# Shaping a minibinder for a HEPN AbiU2-like protein

A loop phenylalanine marks the binding site on this target, a HEPN AbiU2-like domain-containing protein from Gammaproteobacteria. A second loop phenylalanine and a helical surface complete much of the site, which an 83-residue minibinder meets with its helices 1, 4 and 5.

Target sequence: MSQIDTLESFFSETIQKMERQFTSHEFFLKLLHSHQSEYVAALASYSDPMPFRKLHCALTECLKKLDGKSITVQQTNYPSRDIFGIASTTTLWRKK

Starting binder: MKLTEKKKEEIRILLKFAPNFEALREAIEKLLKEPSSKEEAIDYLKEAMKKSNSHPAKEIAYLIALILFGEEFFEEFKKIINE

Backbone model:
Amino acid sequence: MSQIDTLESFFSETIQKMERQFTSHEFFLKLLHSHQSEYVAALASYSDPMPFRKLHCALTECLKKLDGKSITVQQTNYPSRDIFGIASTTTLWRKK
Amino acid sequence: MKLTEKKKEEIRILLKFAPNFEALREAIEKLLKEPSSKEEAIDYLKEAMKKSNSHPAKEIAYLIALILFGEEFFEEFKKIINE
């Protein structure tokens, strides 16, 4: 079971903890707070100098699998600050 | 300030991602030697951020703050660094 698969196994419970609408950034932060050791292990699996970007891209692909099921895309390119407080864009999701 | 072995191991793992910036590596090594206080630990991270102009270094520093101080202080730390 890969490090990404492990984090994905927590997605259902993590979505239950989210507000009715949430950004991908808010989701990653909740996942990090709830499953810190698993998040750090997944991050450490990358040898890339930008491991957060790689990890968050992989997790976004996992979230996209749930589009039209437990969550749905509300808006793309939504202005947001990332988990580090830096201006960015992200996907705004809505729970079904 | 006492660190559990779990926190030490997580911080040590992040040494892998300390970029080629001496200040961030130094801060991590000082944290592993257990600072005398929470304030001293914060100062090490702040000093590393002042010496660095690297986006990846800031990202690692934020994660270290989360590991050390938990979710409740993580937001406060982001305010301090973004000043």

All structures here are computer models, and all binding outcomes are predicted from them, not measured. Each round mutates the incumbent, the best design so far, and mutations carry forward only when the variant replaces it.

## Round 1: lysine 16 to glutamate

Q: Binder Lys16, on helix 1, hydrogen-bonds to the backbone of target Ala44 and Tyr46. How does glutamate change predicted affinity?

A: Predicted affinity falls sharply, and no reliable binding arrangement emerges. Lysine probably donates hydrogen bonds to backbone carbonyls, which glutamate cannot do.

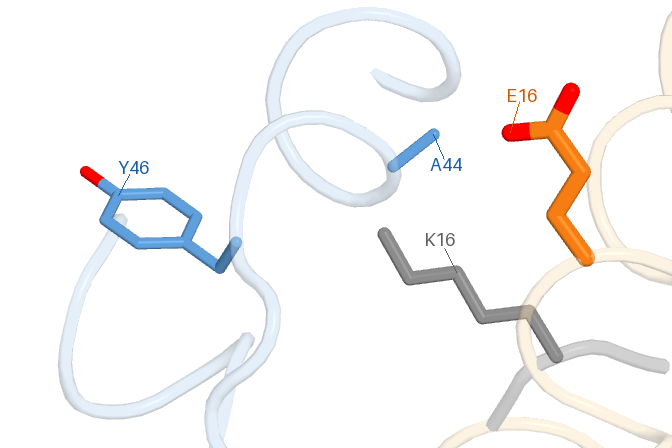
Lysine 16 to glutamate near target Ala44 and Tyr46, with the old side chain gray, the new one orange and target residues blue. Each close-up shows one of several predicted models, with close polar atoms joined by dashes; a bond that most other predictions lack is treated as absent in the text.

## Round 2: glutamate 59 to glycine, isoleucine 60 to methionine

Q: On binder helix 4, Glu59 touches target Phe52 and Phe84, and Ile60 touches Phe52. How do these mutations affect complex formation?

A: Complex formation is predicted to be strongly disfavoured, with no dependable pose. Glycine may cost both packing and helix stability, but its effect cannot be separated from methionine's.

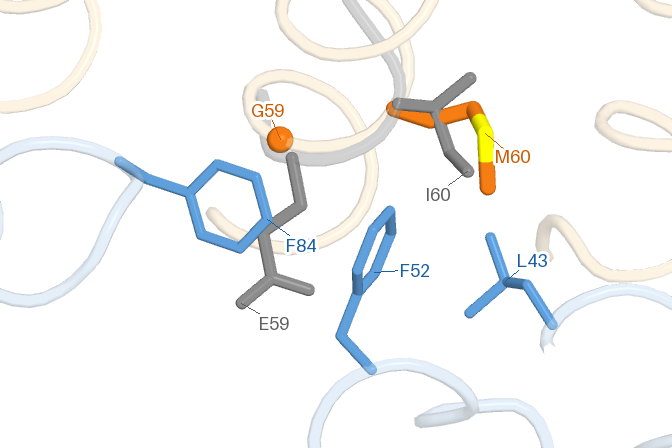
Glutamate 59 to glycine and isoleucine 60 to methionine, overlaid on the earlier pose, with target Leu43, Phe52 and Phe84.

## Round 3: glutamate 59 to glutamine

Q: Binder Glu59 lies against target Phe52 and Phe84. Is the glutamine variant predicted to bind more strongly?

A: No, predicted binding is comparable, so the incumbent stays. Gln59 touches both rings, suggesting that packing matters more here than charge.

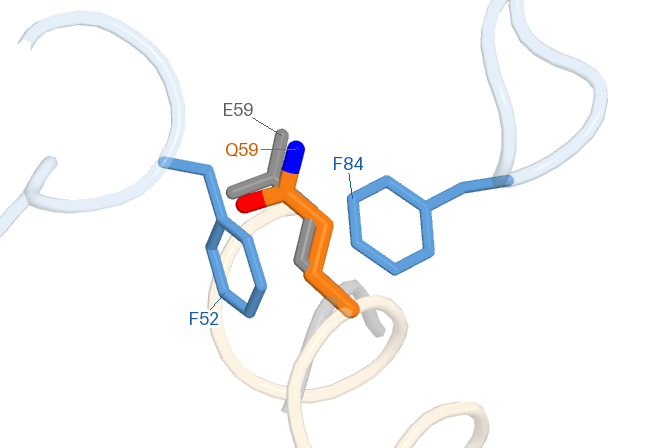
Glutamate 59 to glutamine beside target Phe52 and Phe84.

## Round 4: phenylalanine 17 to tyrosine

Q: Binder Phe17, on helix 1, rests against target Leu43, Ala44 and Pro51. What does tyrosine do to the interaction?

A: Nothing notable; the modelled interaction holds, and Phe17 stays. Tyr17 touches Ala44 and Pro51 and hydrogen-bonds to the target backbone at Leu43 and Tyr46. Those bonds may only repay the cost of taking its hydroxyl out of water.

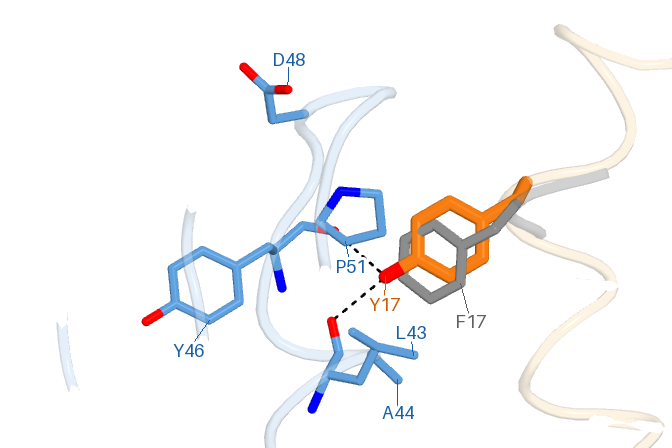
Phenylalanine 17 to tyrosine among target Leu43, Ala44, Tyr46 and Pro51.

## Round 5: leucine 66 to valine

Q: Binder Leu66, on helix 4, contacts target Leu32 and His33. What happens to predicted affinity with valine?

A: Predicted affinity falls, and the binder's placement becomes uncertain. Valine is shorter and branches beside the backbone, so it may reach these residues poorly.

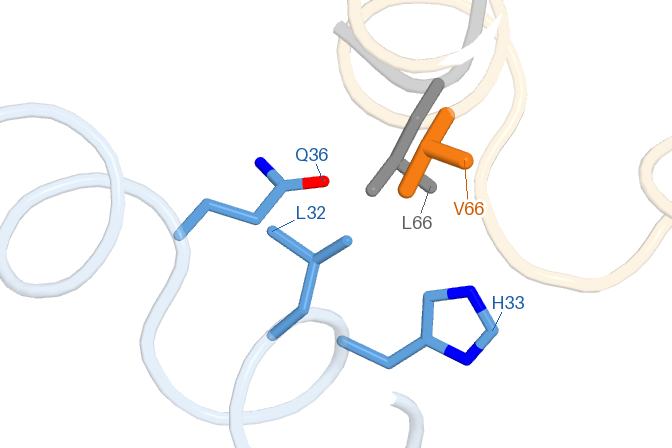
Leucine 66 to valine near target Leu32, His33 and Gln36.

## Round 6: leucine 66 to isoleucine

Q: How does complex formation respond when binder Leu66, against target Leu32 and His33, becomes isoleucine?

A: It is predicted to be disfavoured, again without a trustworthy pose. Isoleucine matches leucine's size but branches like valine, which points to shape or helix preference as the problem.

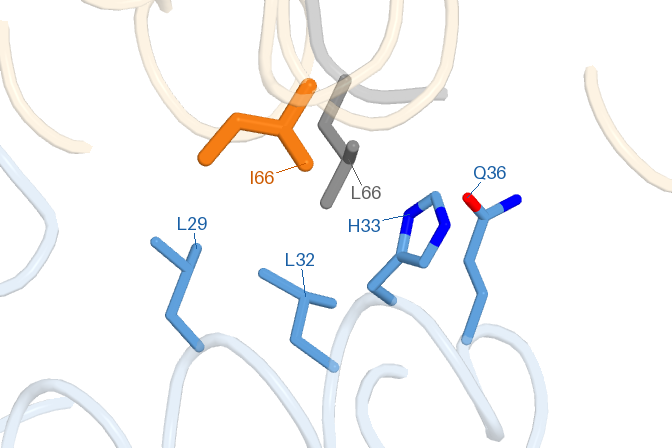
Leucine 66 to isoleucine near target Leu29, Leu32, His33 and Gln36.

## Round 7: leucine 66 to tyrosine

Q: With tyrosine replacing binder Leu66 beside target Leu32 and His33, is stronger binding predicted?

A: Yes, predicted binding is stronger, and this variant becomes the incumbent. Tyr66 keeps the Leu32 contact and hydrogen-bonds to His33, so a ring with a polar tip seems to suit this mixed surface. Elsewhere, binder Ile81 meets target Phe84, while binder Lys78 loses its backbone bond to target Ile83.

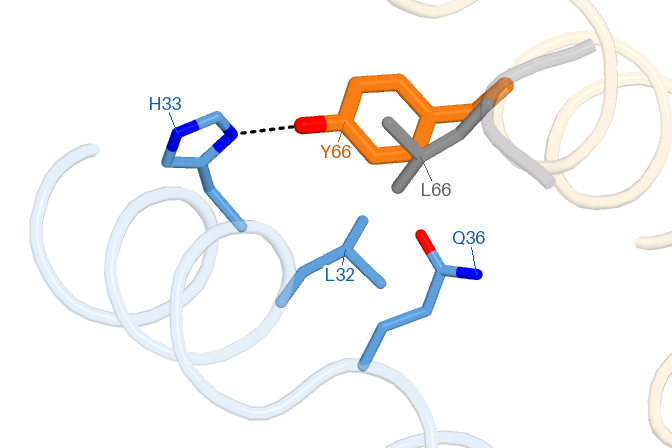
Leucine 66 to tyrosine near target Leu32, His33 and Gln36.

## Round 8: tyrosine 62 to phenylalanine

Q: Binder Tyr62, on helix 4, leans on target Phe84. What does removing its hydroxyl do to the interaction?

A: It tightens the modelled interaction, and Phe62 is kept. The ring still meets Phe84, while binder Glu59 now sits near the like-charged target Asp82. These contacts do not explain the gain, though a less polar ring may be easier to bury.

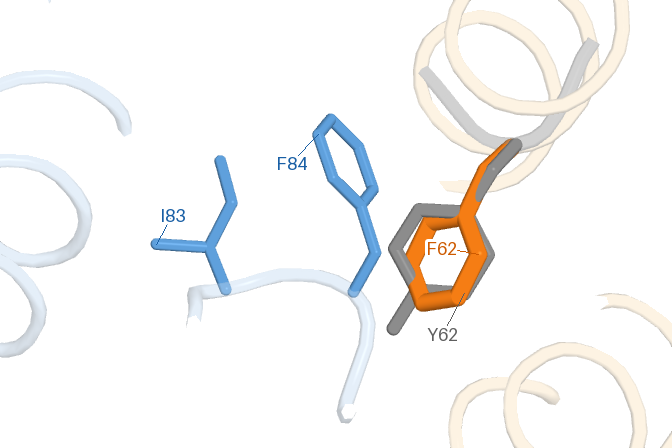
Tyrosine 62 to phenylalanine beside target Ile83 and Phe84.

## Round 9: glutamate 10 to aspartate, isoleucine 81 to lysine

Q: Binder Glu10, on helix 1, hydrogen-bonds to target Gln36 and Ser37. Binder Ile81, on helix 5, touches target Phe84 and Ile86. How does this pair shift predicted affinity?

A: Predicted affinity drops steeply. Asp10 keeps the bonds and touches target Val40, but Lys81 loses Ile86, and binder Glu71 loses a hydrogen bond to target His33. Charge on a nonpolar patch is a plausible cause, though neither mutation is tested alone.

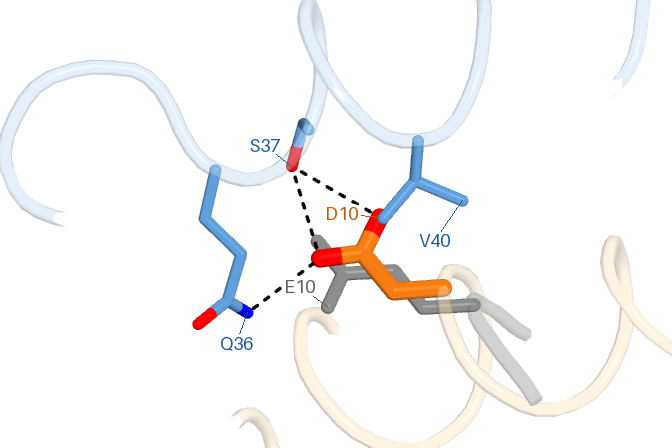
Glutamate 10 to aspartate near target Gln36, Ser37 and Val40.

## Round 10: phenylalanine 17 to isoleucine, glutamate 59 to methionine

Q: Binder Phe17 touches target Leu43, Ala44 and Pro51, and binder Glu59 touches target Phe52 and Phe84 near Asp82. What is the outlook for complex formation?

A: It is predicted to be disfavoured. Met59 keeps both ring contacts, but Ile17 misses Pro51, and binder Lys16 lets go of Ala44. Losing the ring at 17 may be responsible, although methionine could contribute.

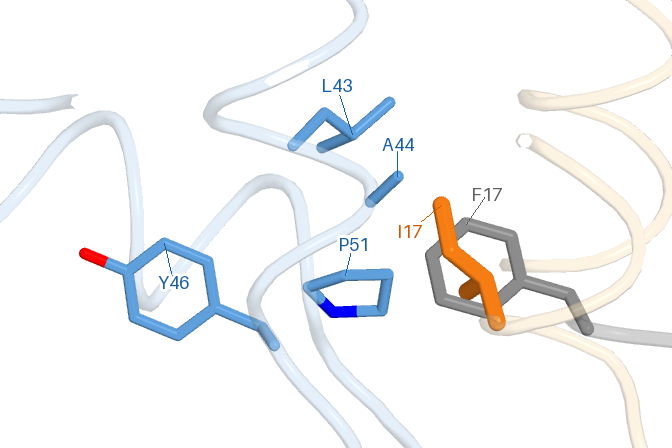
Phenylalanine 17 to isoleucine among target Leu43, Ala44, Tyr46 and Pro51.

## Round 11: phenylalanine 17 to tryptophan, tyrosine 66 to histidine

Q: Binder Phe17 contacts target Leu43, Ala44 and Pro51, while binder Tyr66 contacts target Leu32, His33 and Gln36. Is this variant predicted to bind more strongly?

A: No, it is predicted to bind more weakly. His66 still touches Leu32 and hydrogen-bonds to His33 and Gln36, but Trp17 retains only Pro51, and binder Leu14 leaves target Val40. Tryptophan may be too bulky, though the pairing leaves that open.

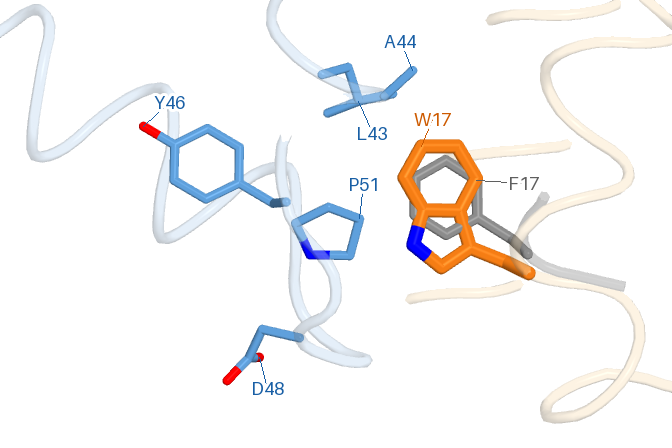
Phenylalanine 17 to tryptophan among target Leu43, Ala44, Tyr46 and Pro51.

## Round 12: glutamate 10 to methionine, glutamate 59 to glutamine

Q: Binder Glu10 bonds to target Gln36 and Ser37, and binder Glu59 lies on target Phe52 and Phe84 near Asp82. What do these mutations do to the interaction?

A: They tighten the predicted interaction, and both carry forward. Met10 lies along target Gln36, Ser37 and Val40, while Gln59 keeps its packing without the charge. Nonpolar contact and reduced repulsion may both help, since glutamine's neutral result in round 3 comes from a design without the close approach to Asp82.

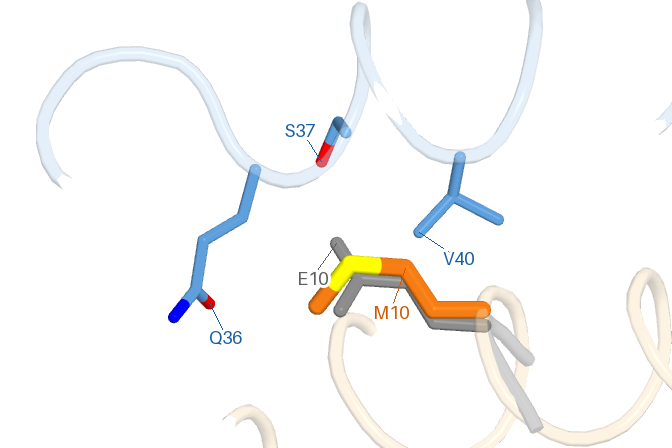
Glutamate 10 to methionine near target Gln36, Ser37 and Val40.

## Round 13: glutamate 9 to lysine

Q: Binder Glu9, on helix 1, makes no lasting contact with the target. How does lysine change predicted affinity?

A: Predicted affinity holds steady, and the incumbent stays. Lys9 also finds no regular partner, which probably explains why reversing the charge matters little.

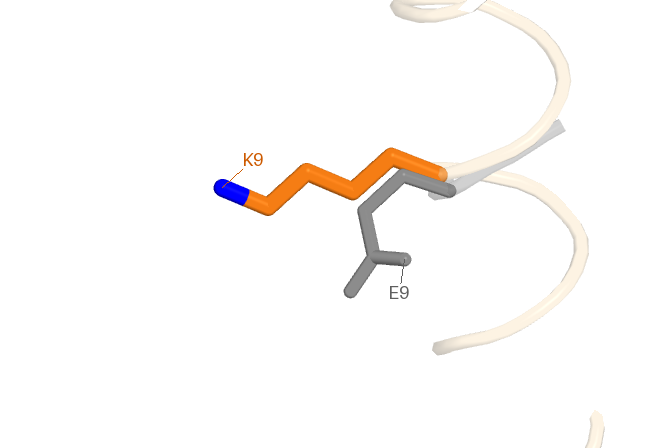
Glutamate 9 to lysine, with no target residue near enough to draw.

## Round 14: phenylalanine 62 to tyrosine, phenylalanine 74 to proline

Q: Binder Phe62 meets target Phe84, and binder Phe74, on helix 5, meets target Leu29. How does this pair affect complex formation?

A: Complex formation is predicted to be disfavoured. Tyr62 keeps Phe84, but Pro74 loses Leu29, and binder Lys78 and Ile81 lose target Gly85 and Ile86, respectively. Proline may distort helix 5, and round 8 suggests the restored hydroxyl also costs something.

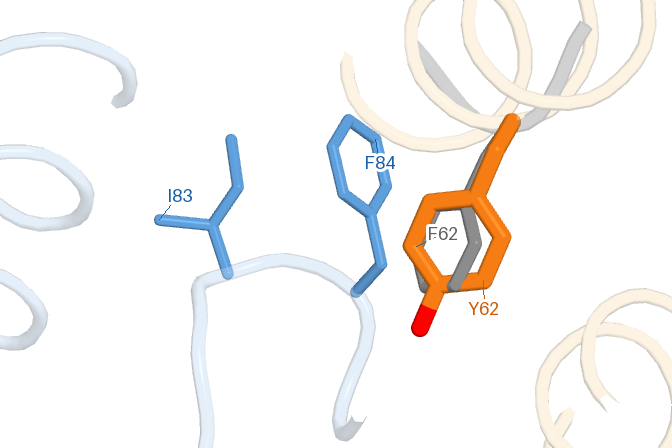
Phenylalanine 62 to tyrosine beside target Ile83 and Phe84.

## Round 15: lysine 78 to arginine, isoleucine 81 to glutamate

Q: On binder helix 5, Lys78 touches target Phe84 and Gly85, and Ile81 touches target Phe84 and Ile86. Is stronger binding predicted for this variant?

A: No, predicted binding is weaker. Arg78 adds a backbone bond to target Ile83, but Glu81 loses Phe84. As in round 9, charge at 81 is the suspected cause, though it is not isolated.

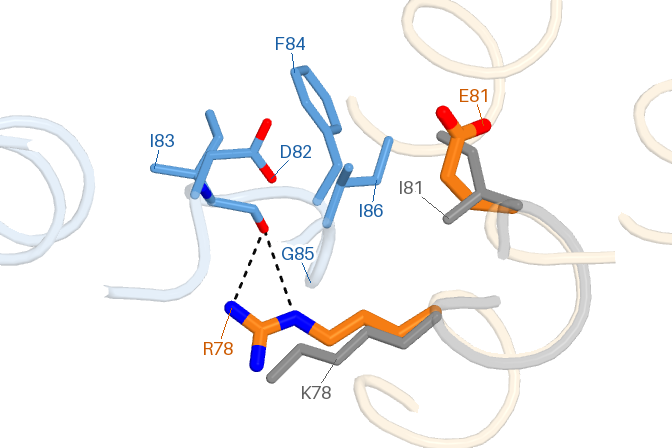
Lysine 78 to arginine and isoleucine 81 to glutamate beside target Asp82 through Ile86.

## Round 16: lysine 6 to glutamate

Q: Binder Lys6, on helix 1, now only grazes target Ser37. What does glutamate do to the interaction?

A: Nothing notable; the computed interaction holds, and Lys6 stays. Glu6 hydrogen-bonds to Ser37, perhaps gaining little over bonding to water.

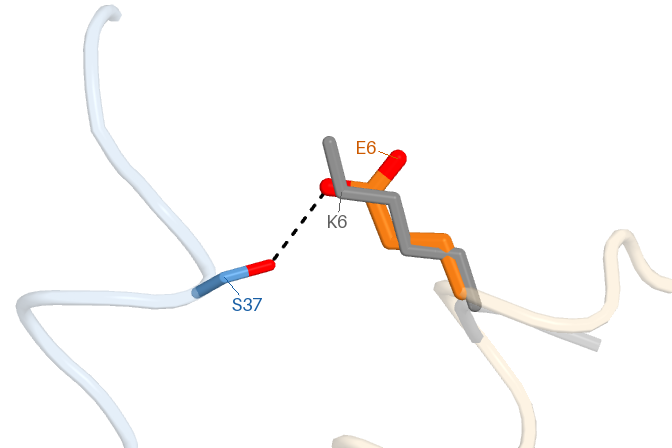
Lysine 6 to glutamate near target Ser37.

## Round 17: proline 56 to threonine, isoleucine 60 to leucine

Q: On binder helix 4, Pro56 touches target Met50, and Ile60 touches target Phe52. How does predicted affinity respond to these mutations?

A: Predicted affinity rises, and both are kept. Thr56 contacts target Pro51 instead, while Leu60 stays on Phe52. The helix may sit better against this loop, but neither mutation can be credited alone.

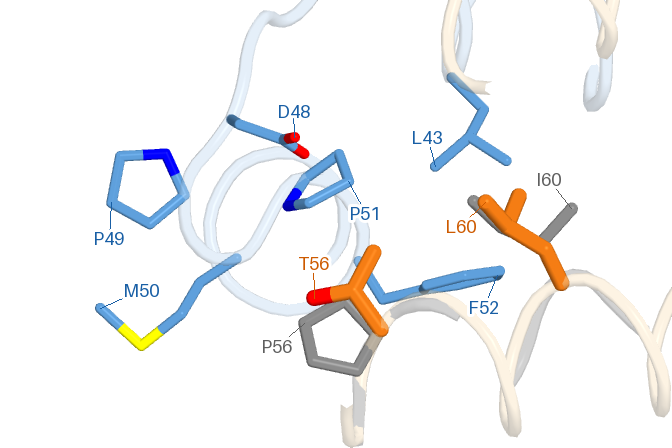
Proline 56 to threonine and isoleucine 60 to leucine near target Met50, Pro51 and Phe52.

## The resulting design

The round 17 variant is the best overall, with a confidently modelled interface and far better predicted binding than the start. It carries Met10, Thr56, Gln59, Leu60, Phe62 and Tyr66.

Final binder: MKLTEKKKEMIRILLKFAPNFEALREAIEKLLKEPSSKEEAIDYLKEAMKKSNSHTAKQLAFLIAYILFGEEFFEEFKKIINE

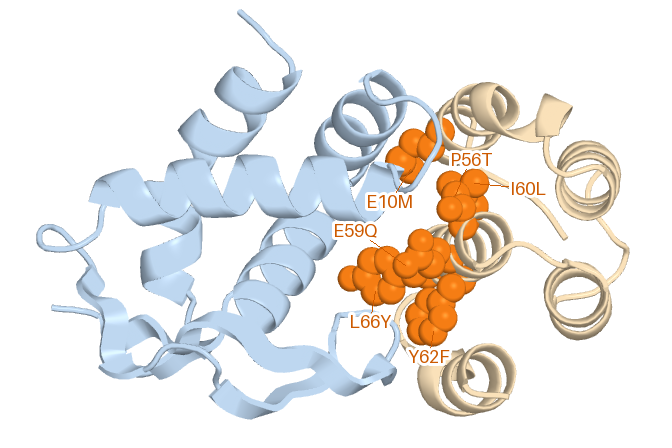
The whole complex, with the target pale blue, the binder pale orange and side chains that differ from the start as orange spheres.

## What this target wants

The predictions favour uncharged packing around target Phe52 and Phe84, supplied by binder Gln59, Leu60, Phe62, Leu63 and Ile81, with Thr56 against target Pro51. They also favour tyrosine at 66, to cover target Leu32 and bond to His33, and phenylalanine at 74 against target Leu29. Phe62 and Tyr66 have the clearest support, since each helps as a single mutation.

On binder helix 1, they favour lysine at 16 for the target backbone, a phenylalanine-sized ring at 17 and, tested only alongside Gln59, methionine at 10. Positions 6 and 9 tolerate charge reversal.

The predictions argue against glutamate at 16 and valine or isoleucine at 66. Less firmly, because the evidence comes from paired mutations, they discourage charge at 81, glycine at 59, proline at 74, and isoleucine or tryptophan at 17. An added hydrogen bond does not reliably improve predicted binding.